A nanobody against translation initiation factor 1A

The target is translation initiation factor 1A from Candidatus Marsarchaeota group 2, possibly a single domain of it: MVEANTPSDKELRKPAEGELLGVIIQLVGYDRAKVRCSDYKVRVCRIPGRMKKKIWLRENDIVLVAPWDFQSDTRGDIVYKYEKDEVRKLKSLGIQLPE

The starting nanobody is: QVQLVESGGGLVQAGGSLRLSCAASGNIDGVDSIGWYRQTPGSQRELVATIRMGGVDGAGNTNYVDSVKGRFTISGDNAKNTVYLQMSSLKPEDTAVYYCNLKIFNVVNYKEYDYWGQGTQVTVSS

Computed backbone of the complex, before any changes:
Amino acid sequence: MVEANTPSDKELRKPAEGELLGVIIQLVGYDRAKVRCSDYKVRVCRIPGRMKKKIWLRENDIVLVAPWDFQSDTRGDIVYKYEKDEVRKLKSLGIQLPE
Amino acid sequence: QVQLVESGGGLVQAGGSLRLSCAASGNIDGVDSIGWYRQTPGSQRELVATIRMGGVDGAGNTNYVDSVKGRFTISGDNAKNTVYLQMSSLKPEDTAVYYCNLKIFNVVNYKEYDYWGQGTQVTVSS
Repeated sequence: MVEANTPSDKELRKPAEGELLGVIIQLVGYDRAKVRCSDYKVRVCRIPGRMKKKIWLRENDIVLVAPWDFQSDTRGDIVYKYEKDEVRKLKSLGIQLPE
Repeated sequence: QVQLVESGGGLVQAGGSLRLSCAASGNIDGVDSIGWYRQTPGSQRELVATIRMGGVDGAGNTNYVDSVKGRFTISGDNAKNTVYLQMSSLKPEDTAVYYCNLKIFNVVNYKEYDYWGQGTQVTVSS
């Protein structure tokens, strides 16, 4: 039996390979944020310009982080922001959010 | 305290090749980008090539000024803290002083720093 995914059942964004869940703990500079990530490391992450044009980031937002290849324990890019309804869906699925 | 030392400049015939090197010493934690710029007398310093550090947009991490695309290649060697500019098919218009640049975002005090080398002369004769 094959289940179909329709447009009305928009799929919750999940971490791709190498991506981590994170919580923004501090905004630093124009285009950077300090993020506590699900691997228990704190990273200074860049906010890509494409994302800055479309969304507002603030403390306690739940995000996805892609660590950089260089200095991967301390630097990364923010690649997605979870909206409030998406955060509630993550919690309902039992996914542990970074704190 | 970062110091940059360029090398590899010199005199070369049109159509020739040179490889510039930029060796970094000191604490390079927090590097955001590495680049090469050039300047001729009476003109402002011009971007030639940059590498921006980052993850998911790897194909877009390098940038070149149009006049050098396909002829120049920027690369790095993390083990030696060295950045290279491979220059091929050199033209008299490429004659300039070439400067290495390092941009650092300090993750402790959240300040941005620019570091520059002293420059190396490239002269392309016709």

The site runs across the target's strands, where Val28 and Val44 lie among the basic Arg32, Arg46 and Arg75, and onto a loop bearing Trp68, Asp69, Phe70 and Gln71. All three binder loops, CDR1 to CDR3, reach it. Residues are numbered sequentially, without an antibody scheme. Every complex here is modeled, and every binding outcome is a prediction drawn from those models. Each step changes the binder and is compared with the reference, the best design so far.

The first step changes aspartate 29 to tyrosine, valine 56 to proline and phenylalanine 105 to tryptophan, for a large predicted loss. In the reference, Asp29 of CDR1 hydrogen bonds to the target's Gln71, Val56 of CDR2 touches its Val79, and Phe105 of CDR3 rests on its Val28, Arg32 and Val44. The variant has no reliable placement, so the cause stays open.

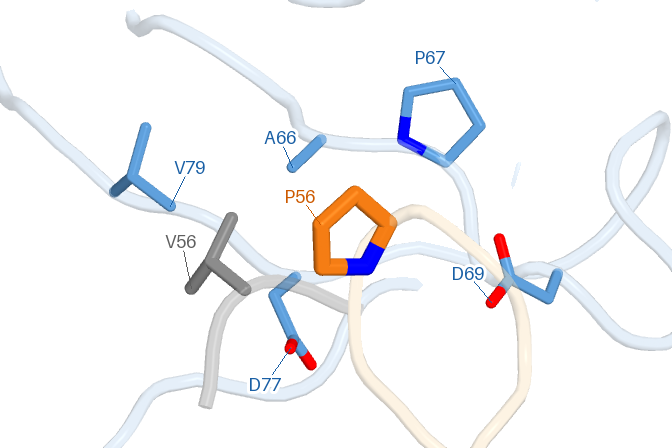
Valine 56 to proline on the reference pose, near target Asp69 and Val79, with the old side chain gray, the new orange and the target blue. These views use one predicted model apiece and draw its polar contacts as dashes; a bond that most other predictions lack is treated as absent in the text.

Changing methionine 53 to glycine, phenylalanine 105 to tryptophan and tyrosine 110 to phenylalanine ranks far worse. Glycine lacks the side chain that lay against the target's Trp68 and Phe70, and phenylalanine lacks the hydroxyl that could bond to its Lys34. No dependable complex emerges.

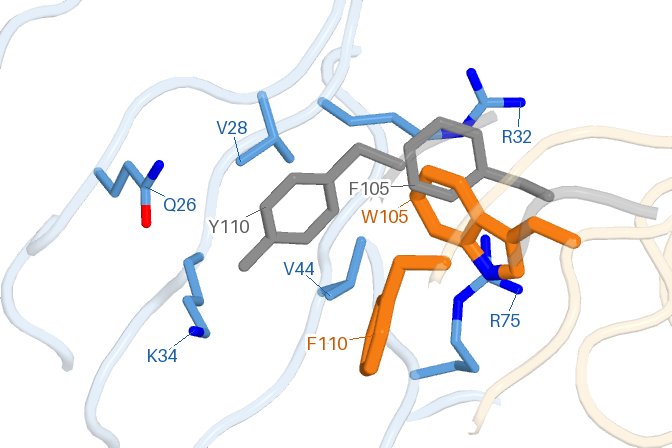
Binder Trp105 and Phe110 on the reference pose, by target Val28, Arg32 and Lys34.

The next step takes only phenylalanine 105 to tryptophan and tyrosine 110 to phenylalanine, and it also ranks far worse. This pair thus unsettles the model without Gly53. Both positions touch the target's Val28, so enlarging one ring while removing the other's polar anchor may disturb a shared fit.

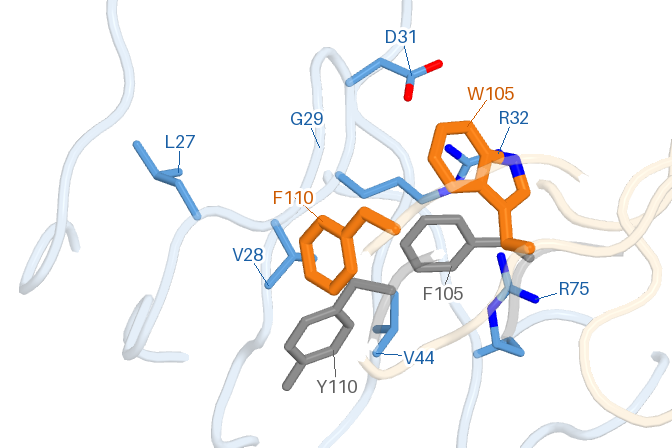
Binder Phe110 and Trp105 on the reference pose, near target Val28 and Val44.

Glycine 55 to leucine with phenylalanine 105 to glutamine gives a large predicted loss. The binder's position is uncertain, but leucine adds bulk where the backbone bonded to the target's Asp77, and a polar amide is probably a poor cover for its two valines.

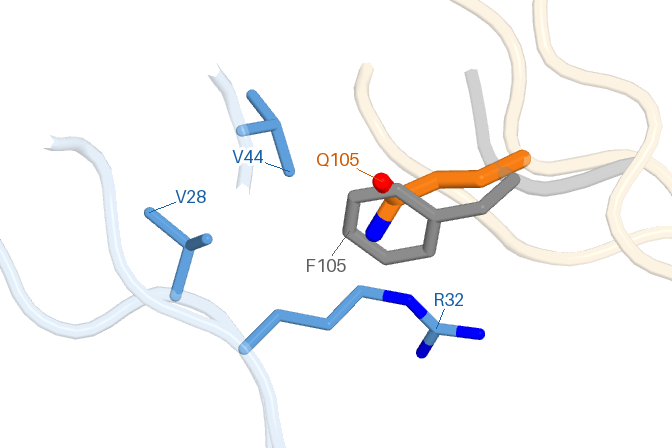
Binder Gln105 on the reference pose, facing target Val28, Arg32 and Val44.

Glycine 30 to tyrosine, phenylalanine 105 to tryptophan and tyrosine 110 to phenylalanine together rank far worse, with no settled complex. The backbone of Gly30 had bonded to the target's Gln71 and Arg75. Since the CDR3 pair already loses heavily, little is learned about Tyr30.

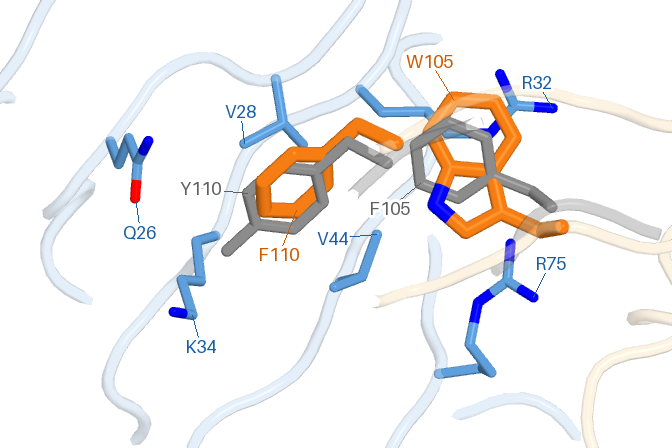
Binder Phe110 and Trp105 on the reference pose, beside target Gln26, Val28 and Lys34.

Changing aspartate 29 to tyrosine, glycine 55 to proline and valine 56 to proline gives a predicted gain, and all three carry forward. Tyr29 lies against the target's Gln71 and bonds to its Thr74. Pro55 trades a backbone hydrogen bond for packing on the target's Ala66, Trp68 and Asp77, while Pro56 moves from its Val79 to its Asp69. The binder's Gly54 gains a backbone-to-backbone bond with that aspartate. Adjacent prolines restrict a loop and may hold CDR2 in a fitting shape, though no change is isolated.

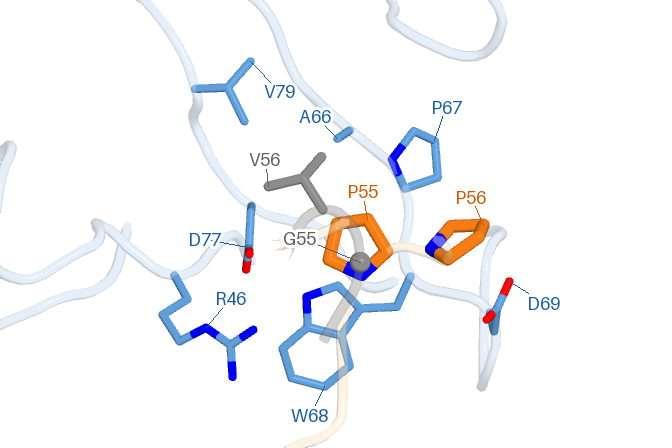
Binder Pro55 and Pro56, beside target Ala66, Trp68, Asp69 and Asp77.

Against this new reference, glycine 30 to aspartate, proline 55 to serine and tyrosine 110 to phenylalanine rank far worse. No convincing arrangement forms. Serine gives up the ring just seated by the target's Trp68, a plausible cost, although either companion could contribute.

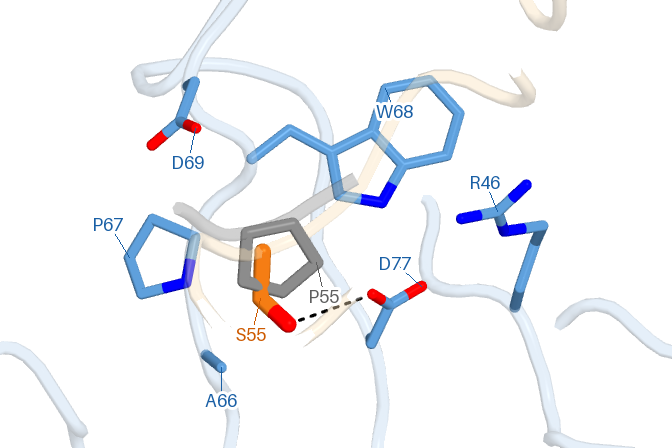
Proline 55 to serine, near target Ala66, Trp68 and Asp77.

Tyrosine 29 to arginine, glycine 30 to arginine, glycine 54 to proline and proline 55 to phenylalanine bring a large predicted loss. With the placement unresolved, chemistry offers only suggestions. The arginines put positive charge near the target's Arg75, and Pro54, lacking an amide hydrogen and glycine's freedom, may break the backbone pairing with its Asp69.

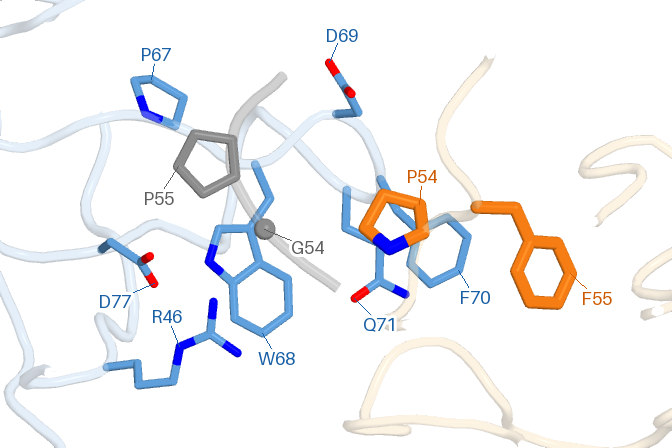
Binder Phe55 and Pro54 on the reference pose, near target Trp68, Asp69 and Asp77.

With valine 31 to leucine, proline 56 to isoleucine and phenylalanine 105 to glutamine, the design ranks far worse and cannot be placed reliably. Val31 only grazed the target's Trp68, Phe70 and Arg75. The other changes remove rings that lay on its Asp69 and on its Arg32 and Val44, which may matter more.

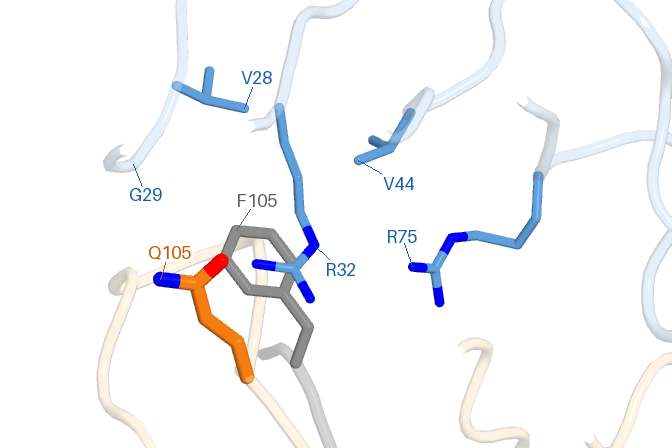
Binder Gln105 on the reference pose, near target Arg32 and Val44.

Within CDR3, phenylalanine 105 to leucine, valine 107 to threonine, valine 108 to aspartate and lysine 111 to glutamate yield a large predicted loss and an uncertain complex. Positions 108 and 111 had no lasting contact, whereas 105 and 107 both covered the target's Val44. A smaller side chain beside a more polar one may cover it less well.

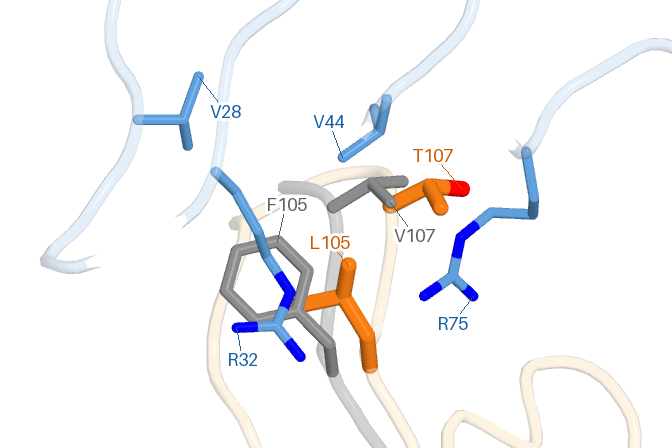
Binder Leu105 and Thr107, by target Val28, Arg32 and Val44.

Phenylalanine 105 to glutamine with tyrosine 110 to threonine ranks far worse. The rings had covered the target's Arg32, Val44 and Val28 between them. The model finds no stable fit, perhaps because smaller polar groups leave that surface exposed.

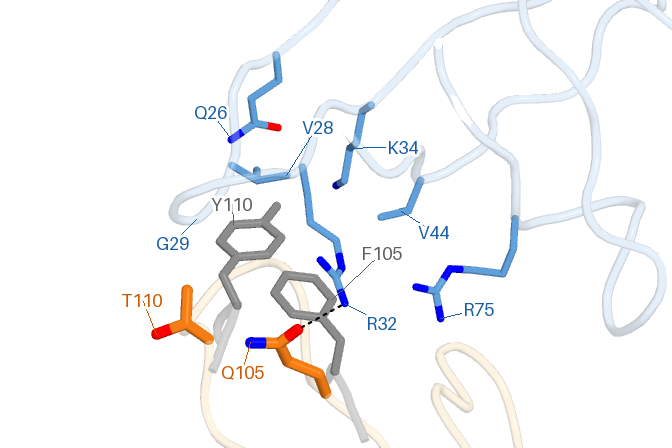
Binder Gln105 and Thr110, near target Val28, Arg32 and Val44.

For tyrosine 29 to threonine, methionine 53 to phenylalanine and phenylalanine 105 to glutamate, the prediction is a large loss, without a trustworthy structure. Glutamate could pair with the target's Arg32, but would put charge against its Val44. Threonine may fall short of the target's Thr74, and Phe53 may crowd its Trp68 and Phe70.

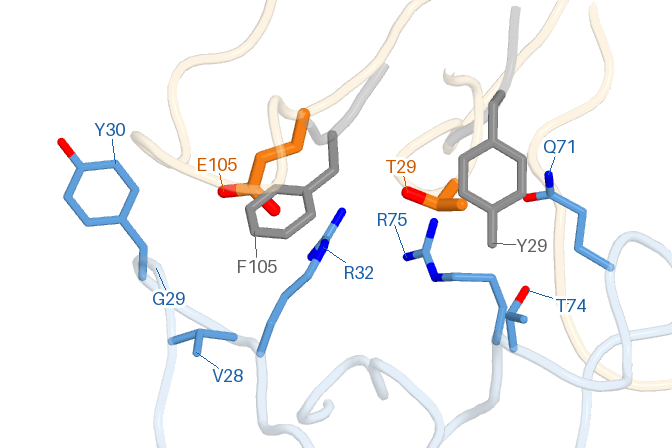
Binder Glu105 and Thr29, with target Arg32, Gln71 and Thr74.

Glycine 30 to tyrosine with methionine 53 to glycine ranks better and becomes the reference. Tyr30 keeps the backbone bond to the target's Arg75 and adds packing on that residue and Val44. Gly53 retains its backbone bond to the target's Arg46 but gives up methionine's packing. Binder residues 28, 29 and 31 gain backbone bonds to the target's Gln71, while the binder's Tyr29, Arg52 and Val107 lose contacts with target Thr74, Arg46 and Val44, respectively. CDR1 appears to settle into a better fit, though the credit cannot be divided.

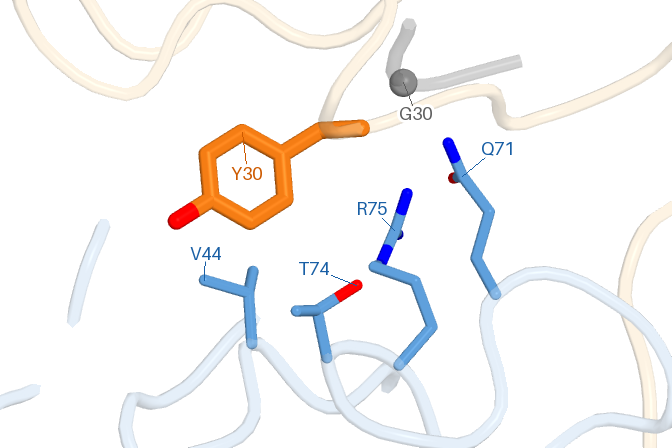
Glycine 30 to tyrosine, beside target Val44 and Arg75.

Aspartate 32 to threonine, glycine 54 to aspartate and phenylalanine 105 to tryptophan produce a large predicted loss, with no clear placement. Threonine cannot make Asp32's salt bridges to the target's Arg32 and Arg75, and Asp54 brings like charge toward its Asp69. Either could account for the result.

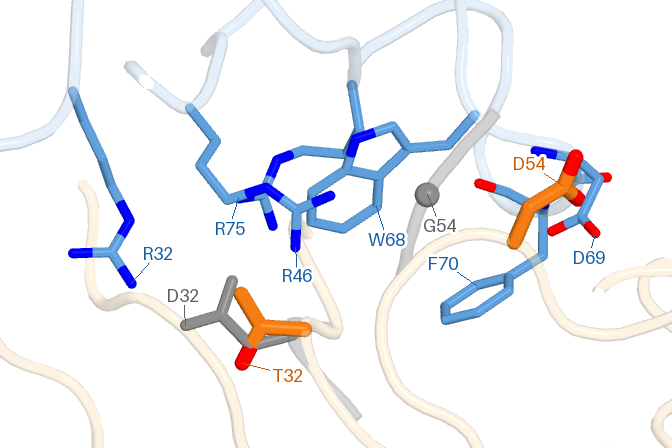
Binder Asp54 and Thr32 on the reference pose, near target Asp69, Arg32 and Arg75.

Arginine 52 to glutamate, aspartate 57 to serine, phenylalanine 105 to tryptophan and asparagine 109 to threonine give a predicted gain, and all are kept. Trp105 covers the same target residues as phenylalanine, Val28, Arg32 and Val44, so the larger ring is acceptable in this setting. Position 52 still only brushes the target's Phe70, and 57 and 109 make no persistent contact. The binder's Ile34 gains packing on Phe70, while its Tyr30 loses the bond to the target's Arg75. Reversing charge near the target's Arg46 may help, but the contacts do not clearly explain the gain.

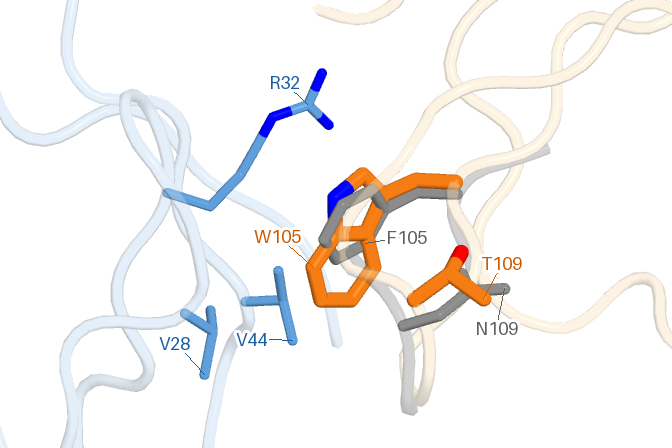
Phenylalanine 105 to tryptophan and asparagine 109 to threonine, with target Val28, Arg32 and Val44.

Tyrosine 30 to glutamate with tyrosine 110 to isoleucine ranks far worse. Glu30 still lies on the target's Val44 and Arg75 and restores the backbone bond to the latter. Ile110 keeps contact with the target's Gly29 but loses tyrosine's hydrogen bond to its Gln26 and packing on its Val28. The contacts point to position 110, although charge beside Val44 may also cost.

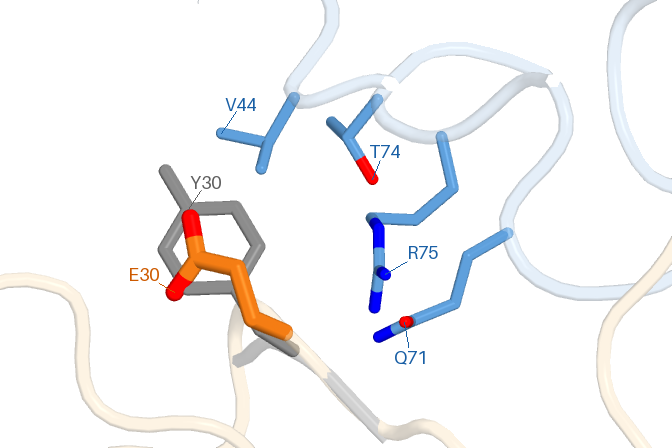
Tyrosine 30 to glutamate, near target Val44 and Arg75.

The best design is the one from the fifteenth step, which ranks far better than the start and has a confidently predicted interface: QVQLVESGGGLVQAGGSLRLSCAASGNIYYVDSIGWYRQTPGSQRELVATIEGGPPSGAGNTNYVDSVKGRFTISGDNAKNTVYLQMSSLKPEDTAVYYCNLKIWNVVTYKEYDYWGQGTQVTVSS

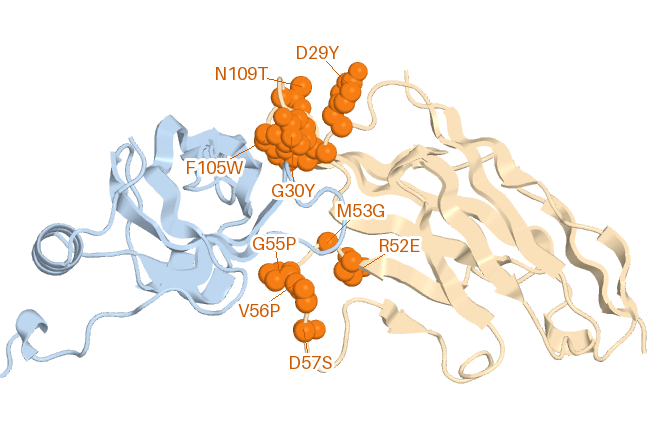
The final complex, with the target pale blue, the binder pale orange and side chains that differ from the start as orange spheres.

The predictions favor aromatic cover for this target's strands: tyrosine at binder position 30 on Val44 and Arg75, phenylalanine or tryptophan at 105 on Val28, Arg32 and Val44, and tyrosine at 110, reaching Val28 and Gln26. They also favor aspartate at 32, paired with the target's Arg32 and Arg75. Along the target's loop, they favor CDR1 backbone bonds to Gln71, the binder's nonpolar Val31, Ile34 and Ile51 around Phe70, and glycines at 53 and 54 followed by two prolines, bonding to Arg46 and Asp69 and packing on Ala66 and Asp77.

Changes to avoid, on these predictions, are a nonaromatic residue at 105, replacement of the binder's Tyr110, Asp32, Gly54 or either proline, and added positive charge in CDR1. Each was tested only alongside other changes, so these cautions are inferences. Context matters too: Tyr29, Tyr30, Gly53, Pro56 and Trp105 all appear in losing combinations before joining the best design.